Substitutions in an antibody Fv against a DUF4398 protein

The target was a DUF4398 domain-containing protein from unclassified Verrucomicrobiota.

Target sequence: MNSKDTIVRNTFLCAVAFALASCATLTKPESDVSFENLRAFEISFVDQYAVLGKRFDAAAFDAKVAEGNAKFQDAMTNEKFKARRPVLKDLADQFKAEAAHLRKKASTGKITKALAAERKRDINDNYEHAIAKKTE

Starting Fv, numbered sequentially along each chain: VH: EVQLLESGGGLVRPGGSLRLSCAASEFLIPFYAVVWVRQAPGKGLEWVSAIRPGGRSKYYADSVKSRFTISRDNSKNTLYLQMNSLRAEDTAVYYCARPLLFDLDITALWGRGTLVTVSS VL: QSVLTQPPSVSAAPGQKVAVSCSGSSSEFEDNDFSWYQQLPGTAPKLLIYDDDERASGIPDRFSGSKSGTSATLGITGLQTGDEADYYCGTIDEEIGYAVFGGGTRLTVL

The predicted pose of the binder on its target:
């Protein structure tokens, strides 16, 4: 119920109980904007590898992983997000695990469009839940 | 430490029902795939059911399909296995486990297990 | 019967070495990666080896894994009485995308 109580959950739904002018109060919390930026990065990361087929550029892959790790580290060290660190840690750990396994499996070419689509659904569900998660 | 702890096992008669719980500590269940694996006495390991992150995708072994339901309660950080129409062959220790995200066949984190006995 | 076949038991003396085999029943397993699990008496399984030959965190190097064709092998050297356990191989079940396990091998250290 936490995130669903907010009127800013990415849809900017203007509840009938409020005047239309009060929809201006639907400003997203900064942590939600940061989670949406992380989500977009992870989606882009998966999209890049769903397209590769046979060719794997290890240097480009490693650079992209380093970029992702830096984004998670920046979020986890930001004092504005201190209460969200458990959620950020779980997301960061998942990204690291994904990257490690993809790197090891790249030479086999076993990433398919179907696997990529399923992973993107998981990523979107994770971030929807992370934005909704109320941590005190 | 990162842990899974099962509960809810016990003695039940054939045709009965039982709900197993799996509580996670130091990680948030909704962000991971979680599985149930069972082991009948003196027998090997059998994958039973899985739920993916977000909870939309749920999977079942043919031996339990339509009788067992996997679910979770995010507010309690707990996974459930509802077992209906139990049979003697369902007697086993039930483990919850967390596989690796992209290699869902590699089971890195195991709970301690809970025993279910189905007997007259 | 299991699609992964393991011998029911193996034994060796302390300090010796053993190999535990795991054979897939189909040529489709030739491309699979295998994992190995140790189950000490009265405890839950523990991941030993994944991706055929990678040791899980904290697993000593006297445990090793290898693969040839559709067969995987767990090697244990310098056997200790604490190694007495059941050992399971596992791989992907292509139909469900999750694990299928071998029938298990009981190691006795005599």
């Amino acid at each position: 119920m936490n995130s669903k109580d907010t009127i800013v959950r990415n849809t900017f739904l203007c509840a009938v109980a409020f005047a239309l002018a009060s929809c201006a109060t639907l400003t997203k919390p900064e942590s939600d904007v940061s989670f949406e930026n992380l989500r977009a990065f992870e989606i882009s990361f998966v999209d890049q590898y769903a397209v590769l087929g046979k060719r794997f550029d290890a240097a480009a892959f490693d650079a992209k992983v380093a970029e992702g790790n830096a984004k998670f580290q920046d979020a986890m060290t930001n004092e504005k997000f201190k209460a969200r660190r458990p959620v950020l840690k779980d997301l960061a750990d998942q990204f690291k695990a994904e990257a490690a396994h993809l790197r090891k499996k790249a030479s086999t070419g076993k990433i398919t469009k179907a696997l990529a689509a399923e992973r993107k659904r998981d990523i979107n569900d994770n971030y929807e839940h992370a934005i909704a998660k109320k941590t005190e | 430490e990162v842990q899974l702890l099962e509960s809810g096992g016990g003695l039940v008669r054939p045709g009965g029902s039982l709900r197993l719980s799996c509580a996670a500590s130091e990680f948030l269940i909704p962000f991971y795939a979680v599985v149930w694996v069972r082991q009948a006495p003196g027998k090997g390991l059998e994958w039973v059911s899985a739920i993916r992150p977000g909870g939309r995708s749920k999977y079942y072994a043919d031996s339990v399909k339509s009788r067992f339901t996997i679910s979770r309660d995010n507010s309690k950080n707990t996974l459930y296995l509802q077992m209906n129409s139990l049979r003697a062959e369902d007697t086993a220790v039930y483990y919850c486990a967390r596989p690796l995200l992209f290699d869902l066949d590699i089971t890195a984190l195991w709970g301690r297990g809970t025993l279910v006995t189905v007997s007259s | 019967q299991s699609v992964l076949t393991q011998p029911p038991s193996v034994s060796a003396a302390p300090g010796q070495k053993v190999a535990v085999s795991c054979s897939g029943s189909s040529s489709e397993f030739e491309d699979n990666d295998f994992s190995w699990y140790q189950q000490l008496p009265g405890t839950a399984p523990k991941l030993l080896i994944y991706d055929d030959d990678e040791r899980a965190s904290g697993i000593p190097d006297r445990f090793s894994g290898s693969k040839s064709g559709t067969s995987a092998t767990l090697g244990i050297t310098g056997l200790q009485t604490g190694d007495e356990a059941d050992y399971y191989c596992g791989t992907i079940d292509e139909e469900i995308g999750y694990a299928v396990f071998g029938g298990g091998t009981r190691l006795t250290v005599l």

Nothing was measured experimentally; all structures and binding effects were computational predictions.

The first candidate, with tyrosine in place of VH Glu26 and glutamine in place of VH Pro53, was predicted to bind more weakly than the starting Fv, which remained the parent. Glu26 had grazed target Asp90, and Pro53 had rested against target Asp122. The candidate could not be placed reliably on the target, and neither substitution could be blamed alone.

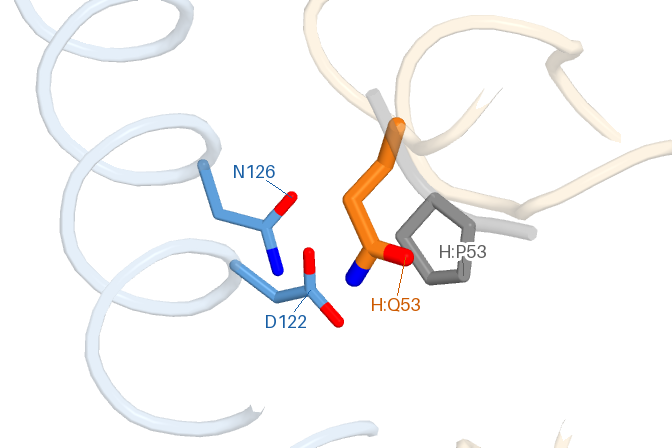
Glutamine (orange) in place of VH Pro53 (gray), with target Asp122 and Asn126 (blue). These views use one predicted model apiece and draw its polar contacts as dashes; the text follows the consensus of the predictions, so the two can differ.

Carrying leucine in place of VH Phe31 and arginine in place of VH Leu104, the next candidate was expected to bind more strongly, and it became the parent. Leucine kept the contacts with target Val87, Asn126 and His129 and the backbone hydrogen bond to Gln94, exchanged Ala130 for Asp90, and added a backbone hydrogen bond to Asn126. Arginine lay against target His101 and hydrogen-bonded to it, where Leu104 had lacked a steady partner. The Fv shifted, giving up some packing by VH Leu28, Arg52 and Leu100. The new hydrogen bonds may have outweighed those losses, although the two substitutions were never separated.

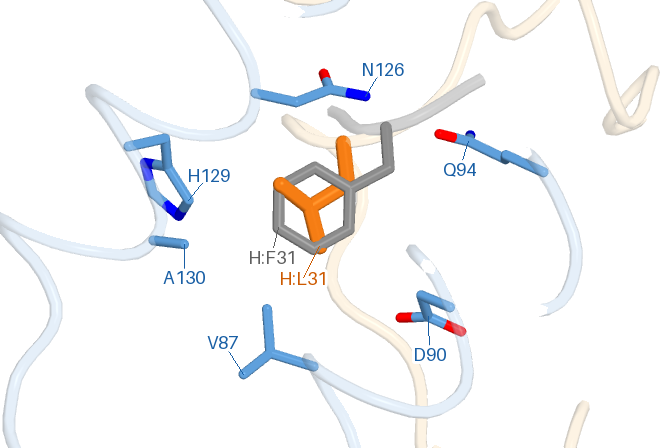
Leucine in place of VH Phe31, with target Val87, Asp90, Gln94, Asn126, His129 and Ala130.

A candidate with aspartate in place of VH Tyr32 was built from this parent and was modelled as much the weaker binder. Tyrosine had hydrogen-bonded to target Asp90 and packed against both it and Gln94. No dependable pose emerged, but the substitution presumably sacrificed that packing while bringing a negative charge close to Asp90.

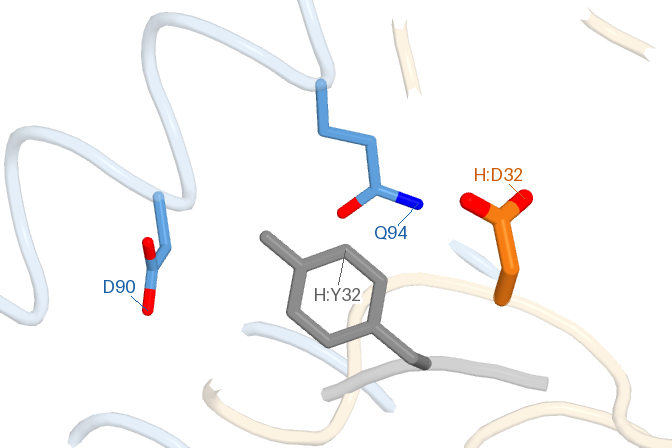
Aspartate in place of VH Tyr32, with target Asp90 and Gln94.

Lysine in place of VH Arg98 weakened predicted binding. Neither residue touched the target consistently, and VH Arg52 even regained its packing against target Glu118, so the contacts did not explain the loss.

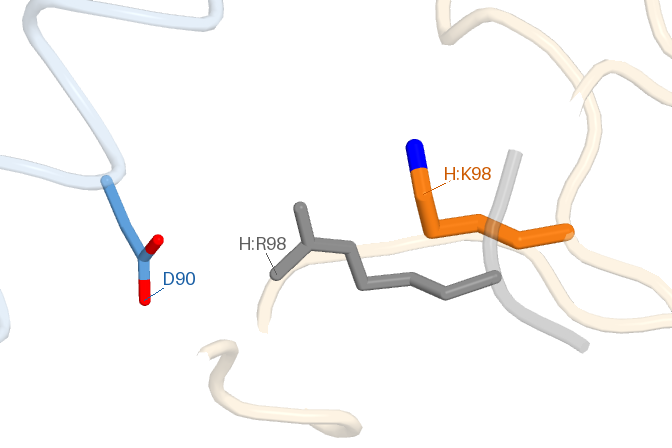
Lysine in place of VH Arg98, with target Asp90.

With asparagine in place of VH Phe27, the Fv was expected to be a far weaker binder than the parent. Phenylalanine had only brushed target Asp90, and asparagine scarcely reached target Lys133. The Fv moved, however: VH Leu28 lost its hold on target Val87 and Asp90, and VH Leu31 lost its backbone hydrogen bond to target Asn126. The aromatic ring probably supported the CDR-H1 loop that presented these residues.

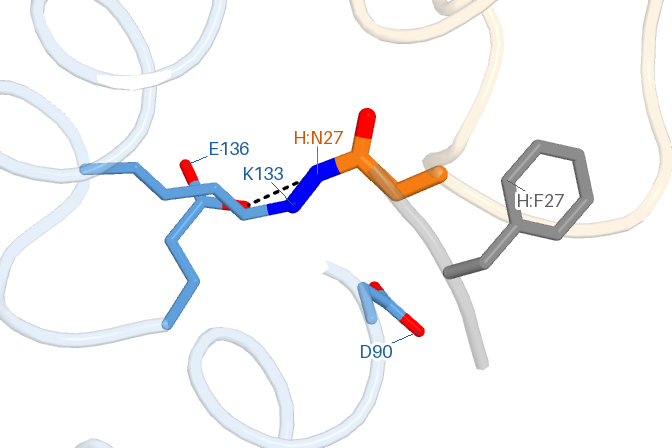
Asparagine in place of VH Phe27, with target Asp90, Lys133 and Glu136.

The candidate with proline in place of VH Gly54 was computed to be the weaker binder by a wide margin. Glycine had made only glancing contact with target Asp125, and the proline complex could not be modelled with confidence. Glycine allows backbone angles forbidden to proline, and CDR-H2 may have needed that freedom.

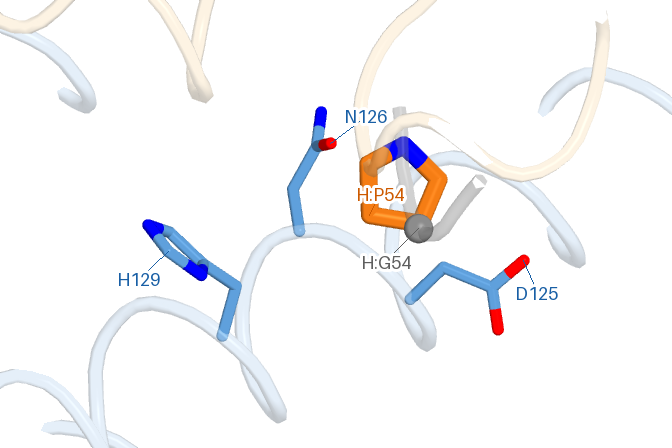
Proline in place of VH Gly54, with target Asp125, Asn126 and His129.

Glutamine in place of VH Arg56, together with lysine in place of VH Arg104, greatly weakened predicted binding. Arg56 had formed a salt bridge with target Asp125, and Arg104 had engaged target His101. Neutral glutamine cannot form a salt bridge, and lysine lacks arginine's flat guanidinium group. Either loss could have mattered, but the candidate's pose was too uncertain to interpret.

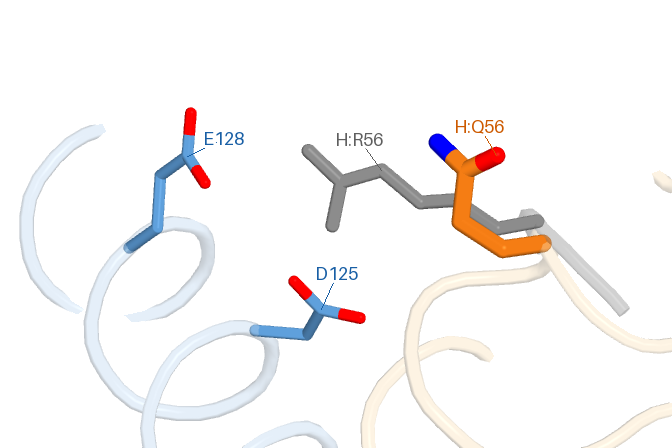
Glutamine in place of VH Arg56, laid onto the parent's pose, with target Asp125 and Glu128.

Bearing tryptophan in place of VH Leu100, the Fv was predicted to bind less well than the parent. Leucine had packed against target Ala97, which tryptophan hardly touched. VH Leu28 recovered its packing against target Asp90, but VH Leu31 lost its backbone hydrogen bond to target Asn126. The larger side chain apparently fitted this site less well.

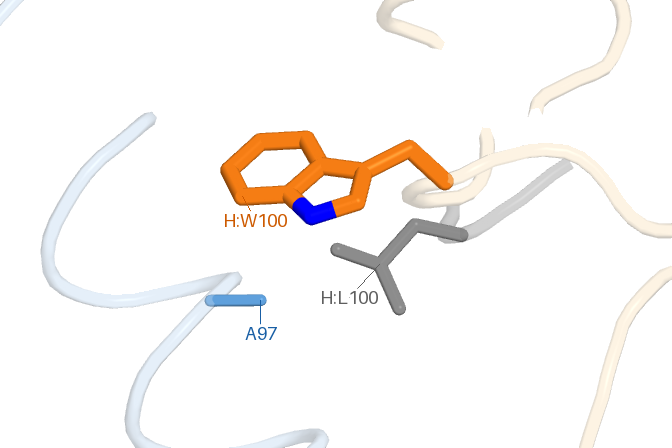
Tryptophan in place of VH Leu100, with the parent laid onto the new pose and target Ala97 shown.

A candidate with asparagine in place of VH Pro53 was modelled as the stronger binder and became the parent. Proline had simply leaned on target Asp122. Asparagine kept that contact, hydrogen-bonded to the Asp122 backbone, and added both packing and a hydrogen bond with target Asn126. A short amide, able to donate and accept hydrogen bonds, seemed well matched to this polar stretch of helix. The longer glutamine had been tried only alongside another substitution.

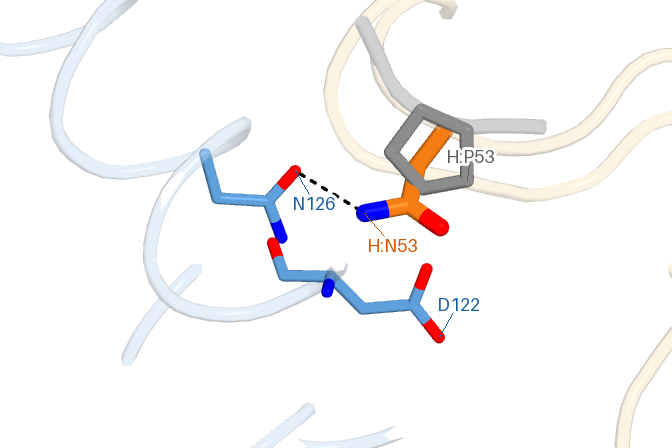
Asparagine in place of VH Pro53, with target Asp122 and Asn126.

Leucine in place of VH Phe27, combined with asparagine in place of VL Asp52, sharply reduced predicted binding. Position 27 lost its faint contact with target Asp90, while VL position 52 had no steady partner before or after. Elsewhere, VH Leu28 lost its backbone hydrogen bond to target Asp90, and VH Leu31 and Asn53 ceased to pack against target His129 and Asn126, respectively. The damage thus appeared indirect.

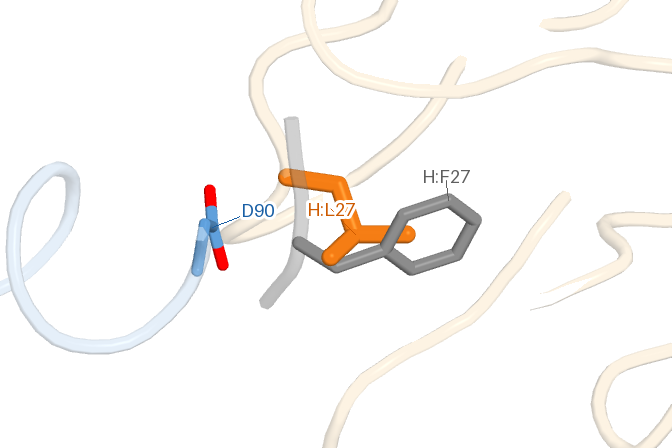
Leucine in place of VH Phe27, with target Asp90.

Carrying leucine in place of VH Asn53, the Fv was expected to bind far more weakly than the parent. No trustworthy pose was found. Leucine resembles asparagine in size, but its side chain cannot hydrogen-bond to target Asp122 or Asn126. Since nonpolar proline had been tolerated here, leucine's shape may also have counted against it.

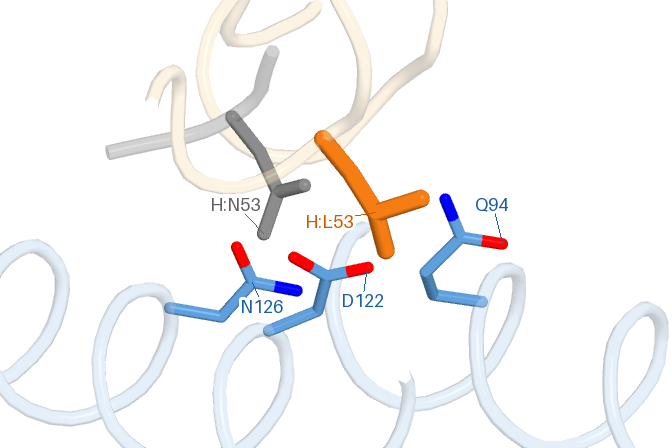
Leucine in place of VH Asn53, with target Gln94, Asp122 and Asn126.

The candidate with only leucine in place of VH Phe27 was computed to be much the weaker binder. Both residues merely skimmed target Asp90, yet the Fv shifted. VH Asn53 lost its hydrogen bond to the target Asp122 backbone and its packing against Asn126, and a new salt bridge from VH Arg104 to target Glu98 did not compensate. This substitution was therefore harmful by itself, suggesting that position 27 needed the ring's shape as well as its hydrophobicity.

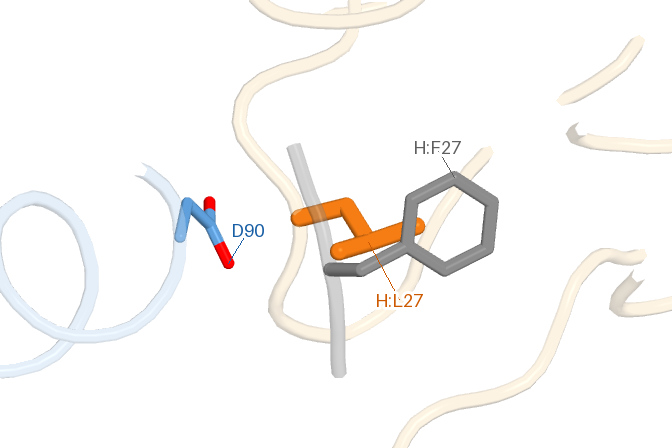
Leucine in place of VH Phe27, with target Asp90.

Aspartate in place of VL Glu54 improved predicted binding and was carried forward. Glutamate had formed a salt bridge with target Lys104 in the starting Fv but made only marginal contact in the parent. Aspartate restored the bridge, although VH Asn53 lost its hydrogen bond to the target Asp122 backbone. The shorter side chain probably placed its charge better for this pose.

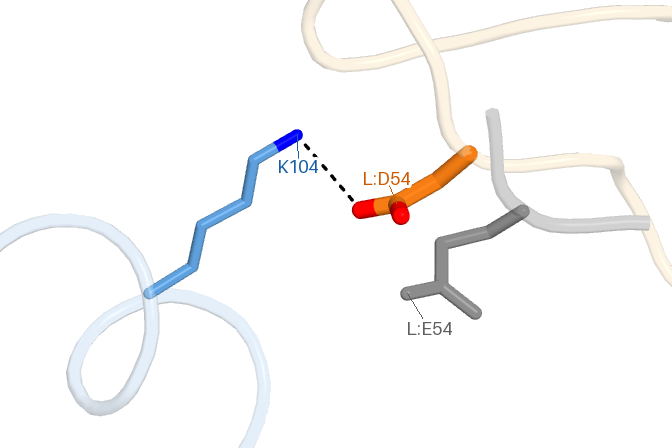
Aspartate in place of VL Glu54, with target Lys104.

With glutamine in place of VL Asp54, the Fv was predicted to be a weaker binder than the parent. The salt bridge to target Lys104 dwindled to a light touch, consistent with a need for a well-placed negative charge.

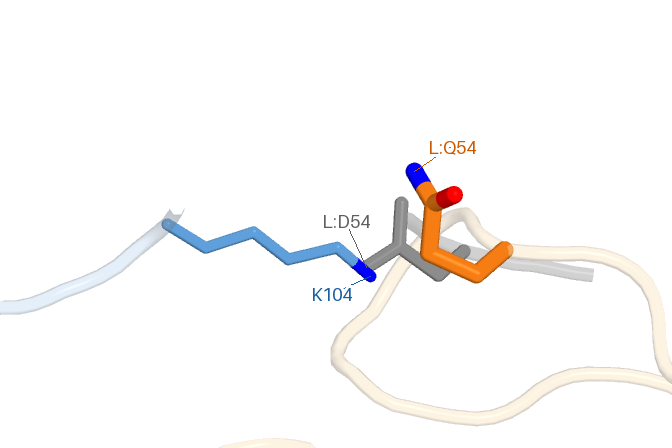
Glutamine in place of VL Asp54, with target Lys104.

The best design therefore carried VH Leu31, Asn53 and Arg104 with VL Asp54. Its interface was modelled with confidence, and its predicted binding was far better than that of the starting Fv.

Final Fv: VH: EVQLLESGGGLVRPGGSLRLSCAASEFLIPLYAVVWVRQAPGKGLEWVSAIRNGGRSKYYADSVKSRFTISRDNSKNTLYLQMNSLRAEDTAVYYCARPLLFDRDITALWGRGTLVTVSS VL: QSVLTQPPSVSAAPGQKVAVSCSGSSSEFEDNDFSWYQQLPGTAPKLLIYDDDDRASGIPDRFSGSKSGTSATLGITGLQTGDEADYYCGTIDEEIGYAVFGGGTRLTVL

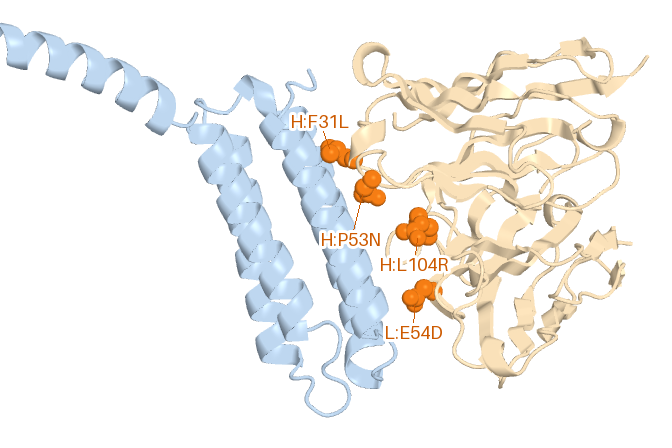
The final complex, with the target pale blue, the Fv pale orange and the substituted side chains as orange spheres.

Overall, the predictions favored nonpolar packing from CDR-H1, with VH Leu28, Pro30 and Leu31 covering target Val87 and His129, and a hydrogen-bonding aromatic, VH Tyr32, at target Asp90. In CDR-H3, hydrophobic VH Leu101 and Phe102 lay along the target helix from Gln94 to His101. VH Arg104 was favored only jointly with Leu31 and was not among the final steady contacts.

Polar sites favored complementary partners: a short amide at VH 53 for target Asn126, VH Arg52 for target Glu118 and Asp122, and VH Arg56 for target Asp125 or, finally, Glu128. Acidic VL Asp33 met target Lys105, while VL Asp51, Asp53 and Asp54 gathered around target Lys104. The predictions disfavored aspartate at VH 32, leucine at VH 53, tryptophan at VH 100 and loss of charge at VL 54. They also favored keeping VH Phe27, Gly54 and Arg98, which had little contact with the target but may have shaped the binding loops.